# Mutations in a nanobody modelled against a DUF3703 domain-containing protein

The target, a DUF3703 domain-containing protein: MPPALLEAFTAEMAAARAPGPVAQRWRAAERAHILSQPWPWPHARTHGVMLRLALRDRDVRETVGQLVRLAVAAPGSAAGKYPDGNTGRTRAGLTTPMPIPDDLAALLREAGVALRP

The starting nanobody, numbered sequentially rather than by an antibody scheme: QVQLVESGGGLVQPGGSLRLSCAASGFPIKDYFLTWVRQAPGKGPEWIADIYGKVLRERDDSTKGRFTISRDNAKNTLYLQMTSLKPEDTALYYCTALDVSGDWYEDPKDYRGPGTQVTVSS

This is the structural model for those sequences.
Amino acid sequence: MPPALLEAFTAEMAAARAPGPVAQRWRAAERAHILSQPWPWPHARTHGVMLRLALRDRDVRETVGQLVRLAVAAPGSAAGKYPDGNTGRTRAGLTTPMPIPDDLAALLREAGVALRP
Amino acid sequence: QVQLVESGGGLVQPGGSLRLSCAASGFPIKDYFLTWVRQAPGKGPEWIADIYGKVLRERDDSTKGRFTISRDNAKNTLYLQMTSLKPEDTALYYCTALDVSGDWYEDPKDYRGPGTQVTVSS
């Protein structure tokens, strides 16, 4: 993971792990997921963070979904099989491409990650 | 002993400016994820801005273009520059610091200051 992308990813992961408003924490985790998908271990770690968020929210559906995603994240990234822009939420679907926020798209392009609009 | 202490709040007229400070002791802020949060009476906590390394983020809606986060590593102090203040900015403002070194399965060590009151009124 290139240094500038790693800094942005670390900031989003910290925001997701920090105490604060639930919606802000999930937004940060979703943004970290979008940035991390090309890399096996950062991708798996974002699902670990989402699992902890789901457990704290006592959300059974999200918890089960994050357990599955945690198991498949690293293999998926290693194979290059990940949906661009996917937030990582259970409701998003495992393979569903989603629009990438403009600021994240810029970071990914600067890091040399191939994207389609 | 780890401590965060905010200062610089007070009563200010609409359109005015304030610079809030968050002085840290017991740890070097350069290695931490730092956040400004505000809480108005009867409302939940509201994220304003954060900074980590060279990455900074500022809220892009109600405070867009008016609030700027910065830090001075030599003085071990985090700042929030507030301009064009409005009555709806009235709140308790506090800073937080999060140790980012742990793994996802660990509870991160986090610190919060007691806050400084900002009141914007005629």

All structures and binding outcomes here were predicted by computer, and none was measured in an experiment.

## Design 1: Gly53Ala

Gly53, in the binder's CDR2 loop, only grazed target Glu7. Changing it to alanine lowered predicted affinity, so the starting design remained the incumbent, the base for further mutations. Ala53 found no steady contact, binder Lys54 lost its backbone hydrogen bond to Glu7, and binder Val100 left target Thr10. The loop may depend on glycine's small size or backbone freedom.

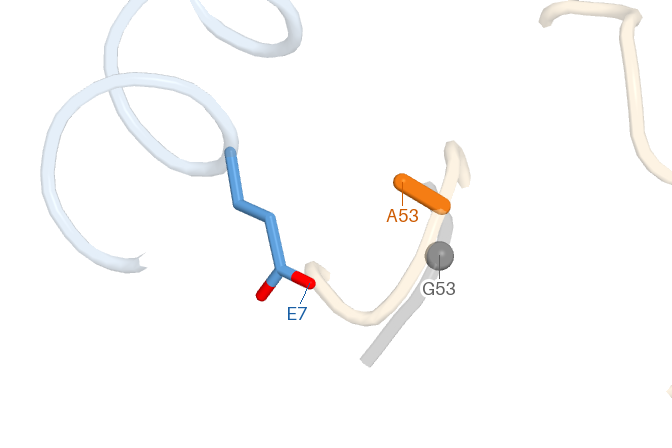
Gly53Ala beside target Glu7, with the old side chain gray, the new one orange and target residues blue. Each close-up shows one of several predicted models, with close polar atoms joined by dashes; some don't hold up in repeat predictions, and the text doesn't count them.

## Design 2: Phe33Leu

Leucine replaced CDR1's Phe33, whose ring lay against Ala11, Ala14 and Ala15 on a target helix. The result was expected to be a weaker binder. It could not be placed reliably on the target, leaving the cause unclear.

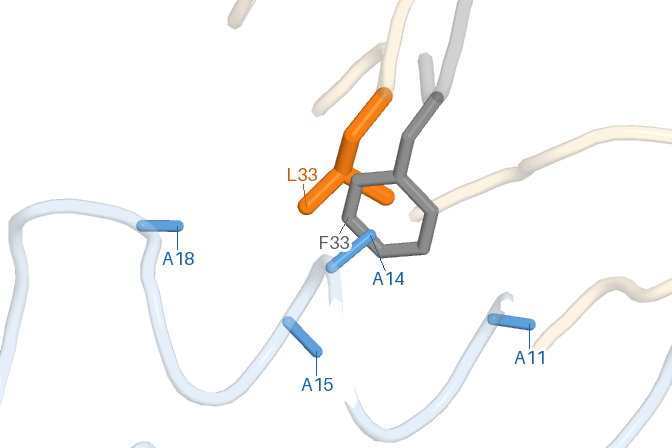
Phe33Leu with target Ala11, Ala14, Ala15 and Ala18.

## Design 3: Tyr52Arg

Tyr52 of CDR2, which rested on target Thr10 and Ala11, became arginine. Predicted affinity fell sharply. No dependable model of the complex emerged, but a flexible, charged side chain plausibly covered these small residues less well than a flat ring.

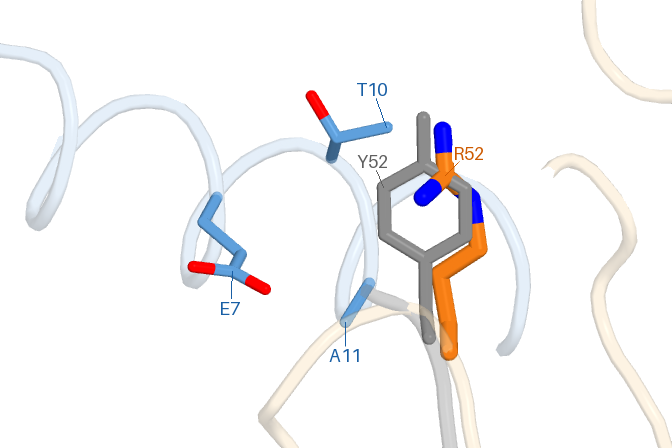
Tyr52Arg with target Glu7, Thr10 and Ala11.

## Design 4: Tyr52His

The same tyrosine over target Thr10 and Ala11 was changed to histidine, and predicted affinity fell. His52 kept both contacts and reached target Ala14. Despite some gains elsewhere, binder Phe33, Leu98 and Val100 each lost a contact with that helix, suggesting that the smaller, more polar ring seated the binder less snugly.

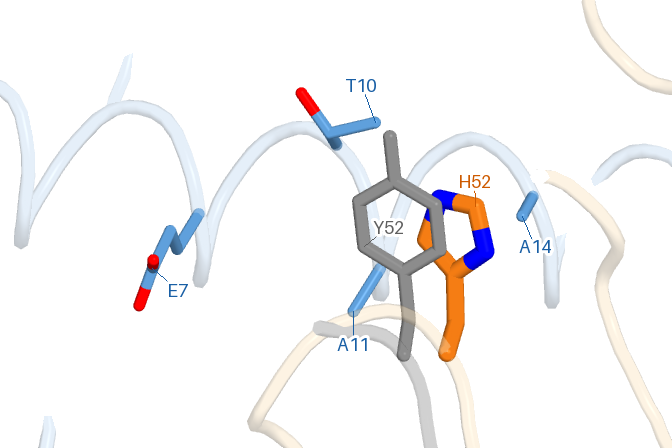
Tyr52His with target Glu7, Thr10, Ala11 and Ala14.

## Design 5: Gly53Val

Valine took the place of binder Gly53, at the fringe of target Glu7. This design was expected to bind more weakly than the incumbent. Its placement was uncertain, though a branched side chain could have crowded or strained the loop.

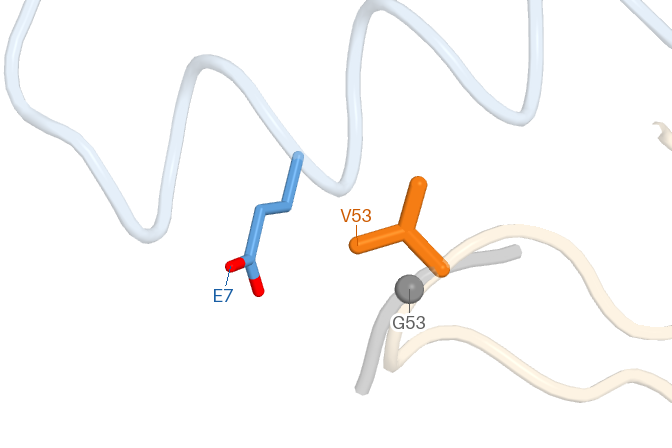
Gly53Val near target Glu7.

## Design 6: Phe33Thr

Binder Phe33, covering target Ala11, Ala14 and Ala15, became threonine. Predicted affinity was about unchanged, and the incumbent stayed. Thr33 merely brushed Ala14, and binder Arg57 lost its salt bridge to target Glu12. However, Arg57 gained contact with Ala15, and binder Arg59 formed hydrogen bonds to target Pro19 and Gln24. Gains and losses may have cancelled.

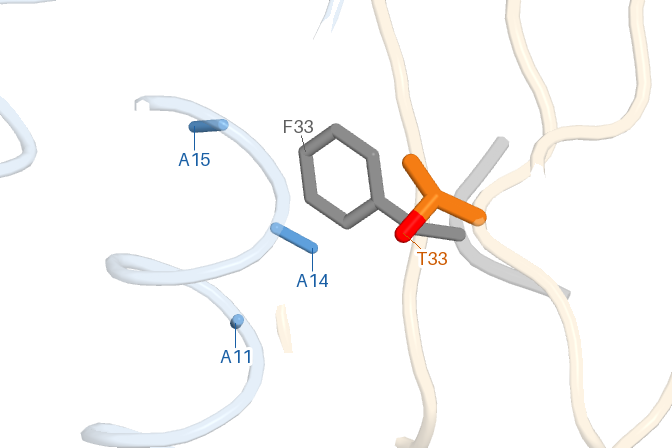
Phe33Thr with target Ala11, Ala14 and Ala15.

## Design 7: Trp104Glu

Trp104 in CDR3 nestled among target Arg45, Gly48, Val49, Arg52 and Leu70, with a backbone hydrogen bond to Arg52. With glutamate there, predicted affinity dropped. Glu104 formed a salt bridge to Arg45 and reached target Met13 and Arg17, but abandoned Gly48, Arg52 and Leu70. A charge pair apparently could not replace the broad indole ring.

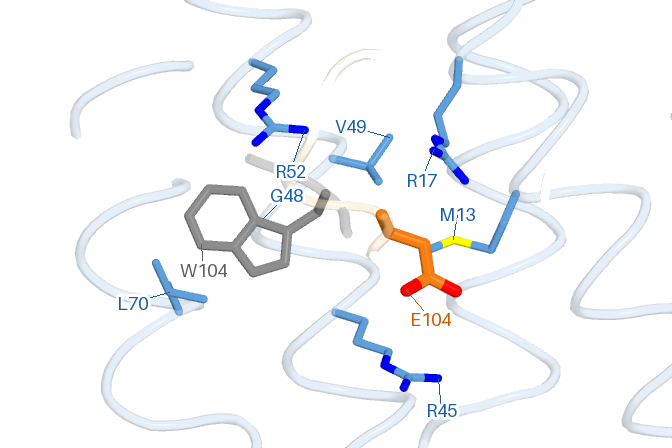
Trp104Glu with target Met13, Arg17, Arg45, Gly48, Val49, Arg52 and Leu70.

## Design 8: Gly53Glu

Binder Gly53, scarcely in contact with target Glu7, was mutated to glutamate. The prediction was for a weaker binder, with no trustworthy bound arrangement. Repulsion from Glu7 was possible, but neutral replacements had also fared poorly, pointing to the loss of glycine itself.

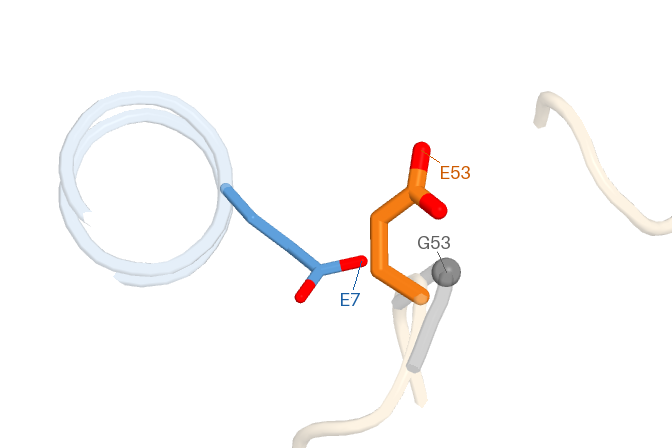
Gly53Glu near target Glu7.

## Design 9: Val100Pro

Proline replaced CDR3's Val100, which leaned on target Thr10. Predicted affinity rose, and this design became the incumbent. Pro100 kept the Thr10 contact and added a backbone hydrogen bond to target Arg17. Because proline's ring restricts the backbone, it may have held the loop in a shape suited to binding.

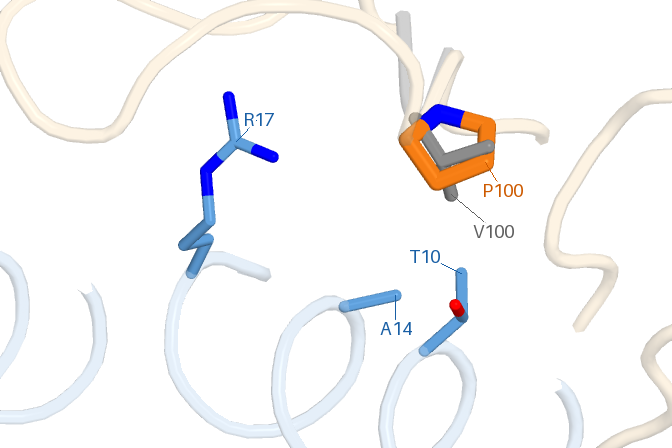
Val100Pro with target Thr10, Ala14 and Arg17.

## Design 10: Trp104Tyr

Binder Trp104, set among target Arg45, Gly48, Val49, Arg52 and Leu70, became tyrosine. Predicted affinity fell below the new incumbent's. Tyr104 reached only Arg45 and Gly48. Binder Gly102 also lost its hydrogen bond to target Arg17, and binder Asp103 its salt bridge to Arg45. A single ring was probably too small for this site.

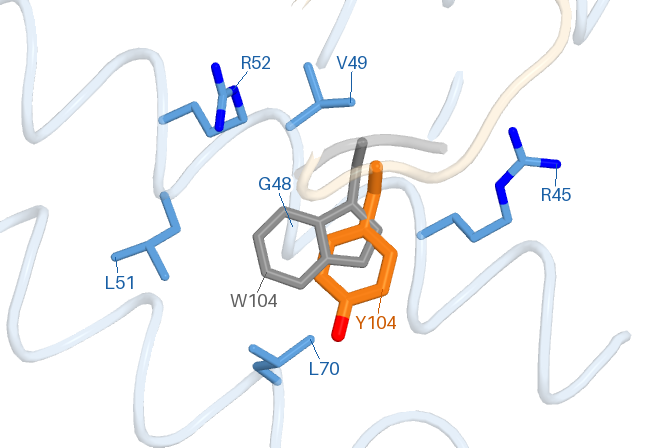
Trp104Tyr with target Arg45, Gly48, Val49, Leu51, Arg52 and Leu70.

## Design 11: Gly53Leu

Leucine was substituted for binder Gly53, which lightly touched target Glu7. The design was expected to be a weaker binder. Leu53 pressed against Glu7, but binder Tyr52 lost its contact with that residue and Lys54 its backbone hydrogen bond to it. The bond from binder Gly102 to target Arg17 also disappeared. The added side chain seemed to displace more useful interactions.

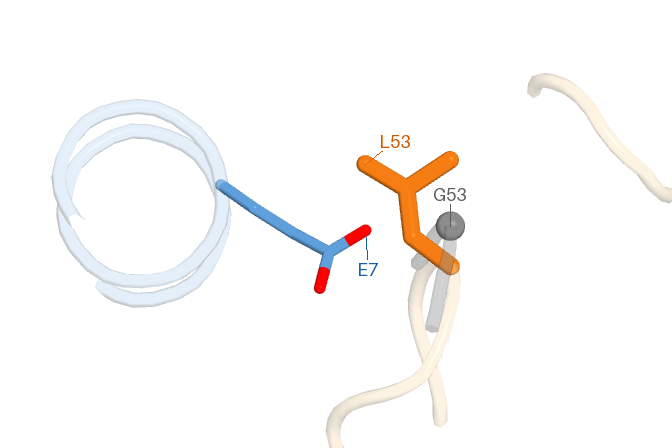
Gly53Leu near target Glu7.

## Design 12: Gly102Pro

Gly102 in CDR3, whose backbone hydrogen-bonded to target Arg17, became proline. This gave a stronger predicted binder and a new incumbent carrying both proline mutations. Pro102 preserved the bond, binder Glu106 replaced Pro100 as another backbone partner of Arg17, and binder Asp103 settled against target Arg45. Stiffening a flexible position may have reduced the cost of ordering the loop.

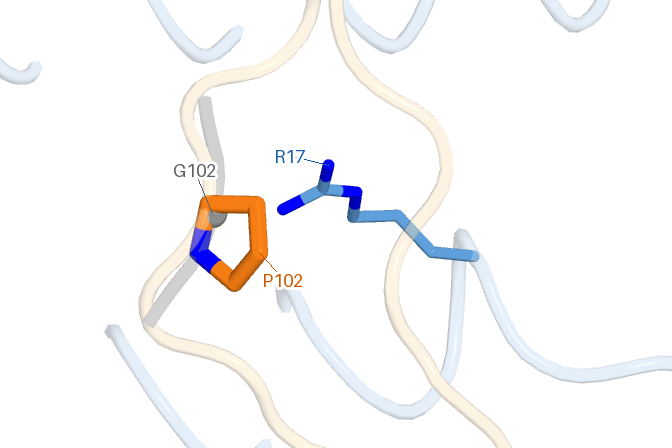
Gly102Pro with target Arg17.

## Design 13: Pro28Asn

Asparagine replaced CDR1's Pro28, which had no lasting contact with the target. Predicted affinity held about level, and the mutation was not kept. Asn28 did not engage the target either, which probably explained the tolerance.

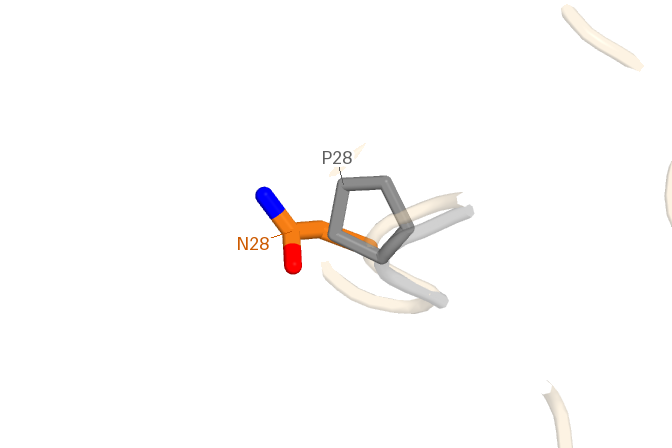
Pro28Asn, with no target residue close enough to draw.

## Design 14: Leu34Met

Leu34, another CDR1 residue without a steady target partner, became methionine. There was little change in predicted affinity, so leucine stayed. Met34 likewise made no regular contact, and one hydrophobic side chain presumably served as well as the other.

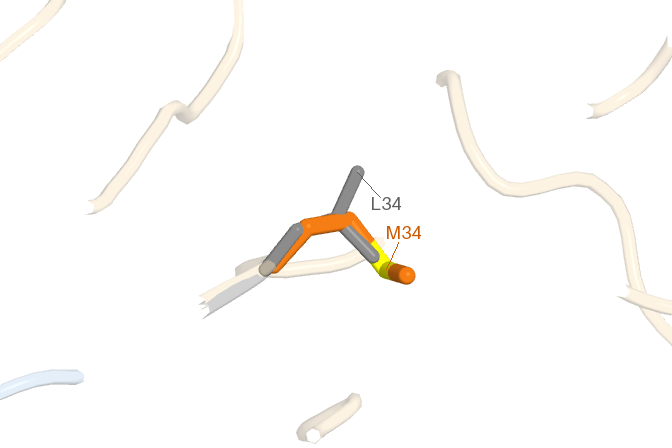
Leu34Met, with no target residue in drawing range.

## Design 15: Glu58Asn

Glu58 of CDR2, which made no persistent target contact, was changed to asparagine. Predicted affinity rose, and Asn58 joined the two prolines in the incumbent. It made no steady contact itself, but the binder's framework residue Trp47 moved from target Gln24 onto Pro19 and Gly20, hydrogen-bonding to the Pro19 backbone. The benefit was probably indirect, although the contacts did not reveal why Trp47 shifted.

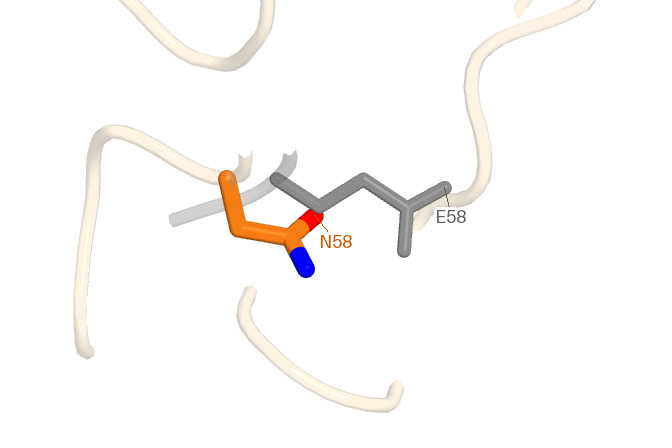
Glu58Asn, with no target residue near enough to show.

## Design 16: Pro108Ala

CDR3's Pro108, lying against target Arg17, became alanine. A weaker binder was predicted. Ala108 still touched Arg17 and binder Pro100 regained its bond there, but binder Asp103 lost its own. Binder Leu98 also parted from target Ala14, and Trp104 from target Leu70. These scattered losses suggested that Pro108 braced the whole loop.

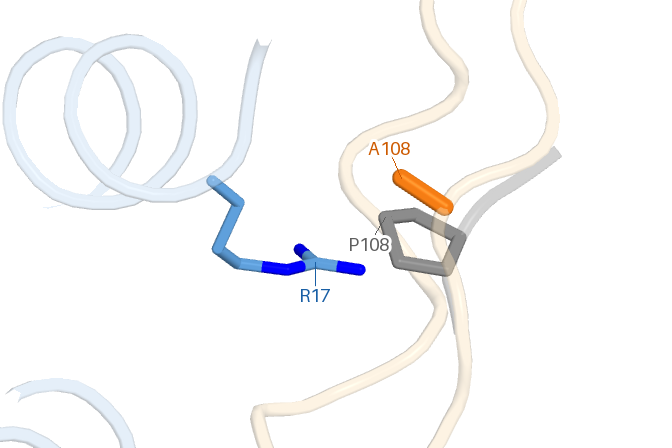
Pro108Ala with target Arg17.

## Design 17: Lys54Thr

Threonine replaced binder Lys54, which lay against target Glu7 and hydrogen-bonded to it through the backbone. Predicted affinity hardly moved, and the incumbent stood. Thr54 kept the backbone bond and exchanged the packing for a side-chain hydrogen bond, apparently an even trade.

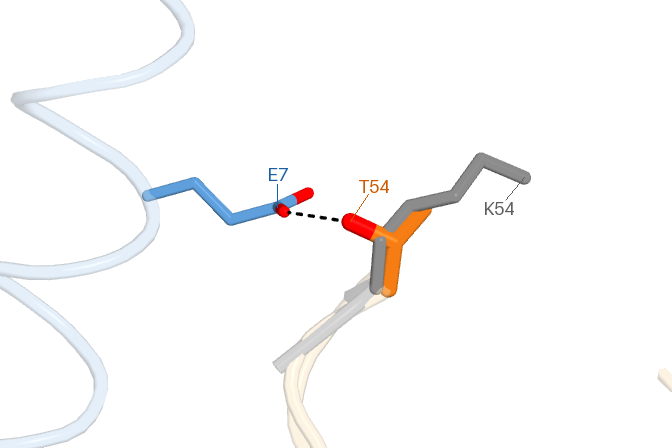
Lys54Thr with target Glu7.

## The final design: Glu58Asn/Val100Pro/Gly102Pro

Design 15 was the best overall. Its interface was modelled with confidence, and it was expected to be a far stronger binder than the starting nanobody.

Its sequence: QVQLVESGGGLVQPGGSLRLSCAASGFPIKDYFLTWVRQAPGKGPEWIADIYGKVLRNRDDSTKGRFTISRDNAKNTLYLQMTSLKPEDTALYYCTALDPSPDWYEDPKDYRGPGTQVTVSS

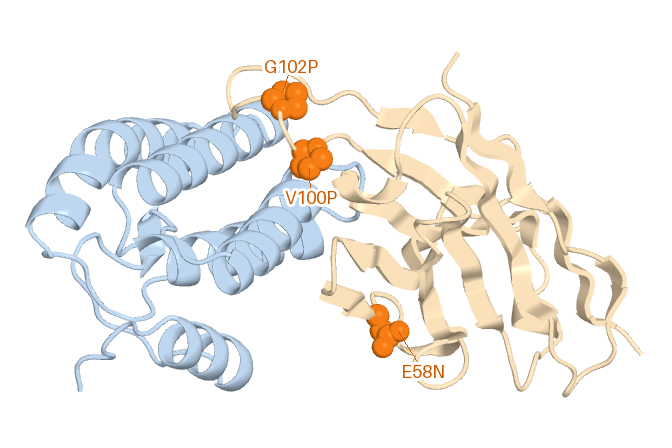
The whole final complex, with the target pale blue, the binder pale orange and side chains that differ from the start as orange spheres.

## What the predictions favored

Along the target helix from Glu7 to Ala15, the predictions favored a largely nonpolar cover from binder Phe33, Tyr52, Val55, Leu98 and Pro100, edged by a salt bridge from binder Arg57 to target Glu12. Binder position 52 preferred tyrosine, and 53 glycine. Position 54 kept its backbone bond with either lysine or threonine. Position 33 followed no simple size rule, tolerating threonine but not leucine.

In CDR3, they favored a large aromatic Trp104, with acidic Asp103 and Asp107 facing target Arg45 and Arg52. Prolines did best at binder positions 100, 102 and 108, probably by steadying the backbone around target Arg17. At position 58, neutral asparagine was preferred to glutamate, accompanied by binder Trp47 resting on the target's Pro19 loop.

The mutations to avoid were those that added a side chain at binder position 53, put arginine or histidine at 52 or leucine at 33, shrank Trp104, or exchanged Pro108 for alanine. Those tried outside the interface at 28 and 34 offered no predicted benefit.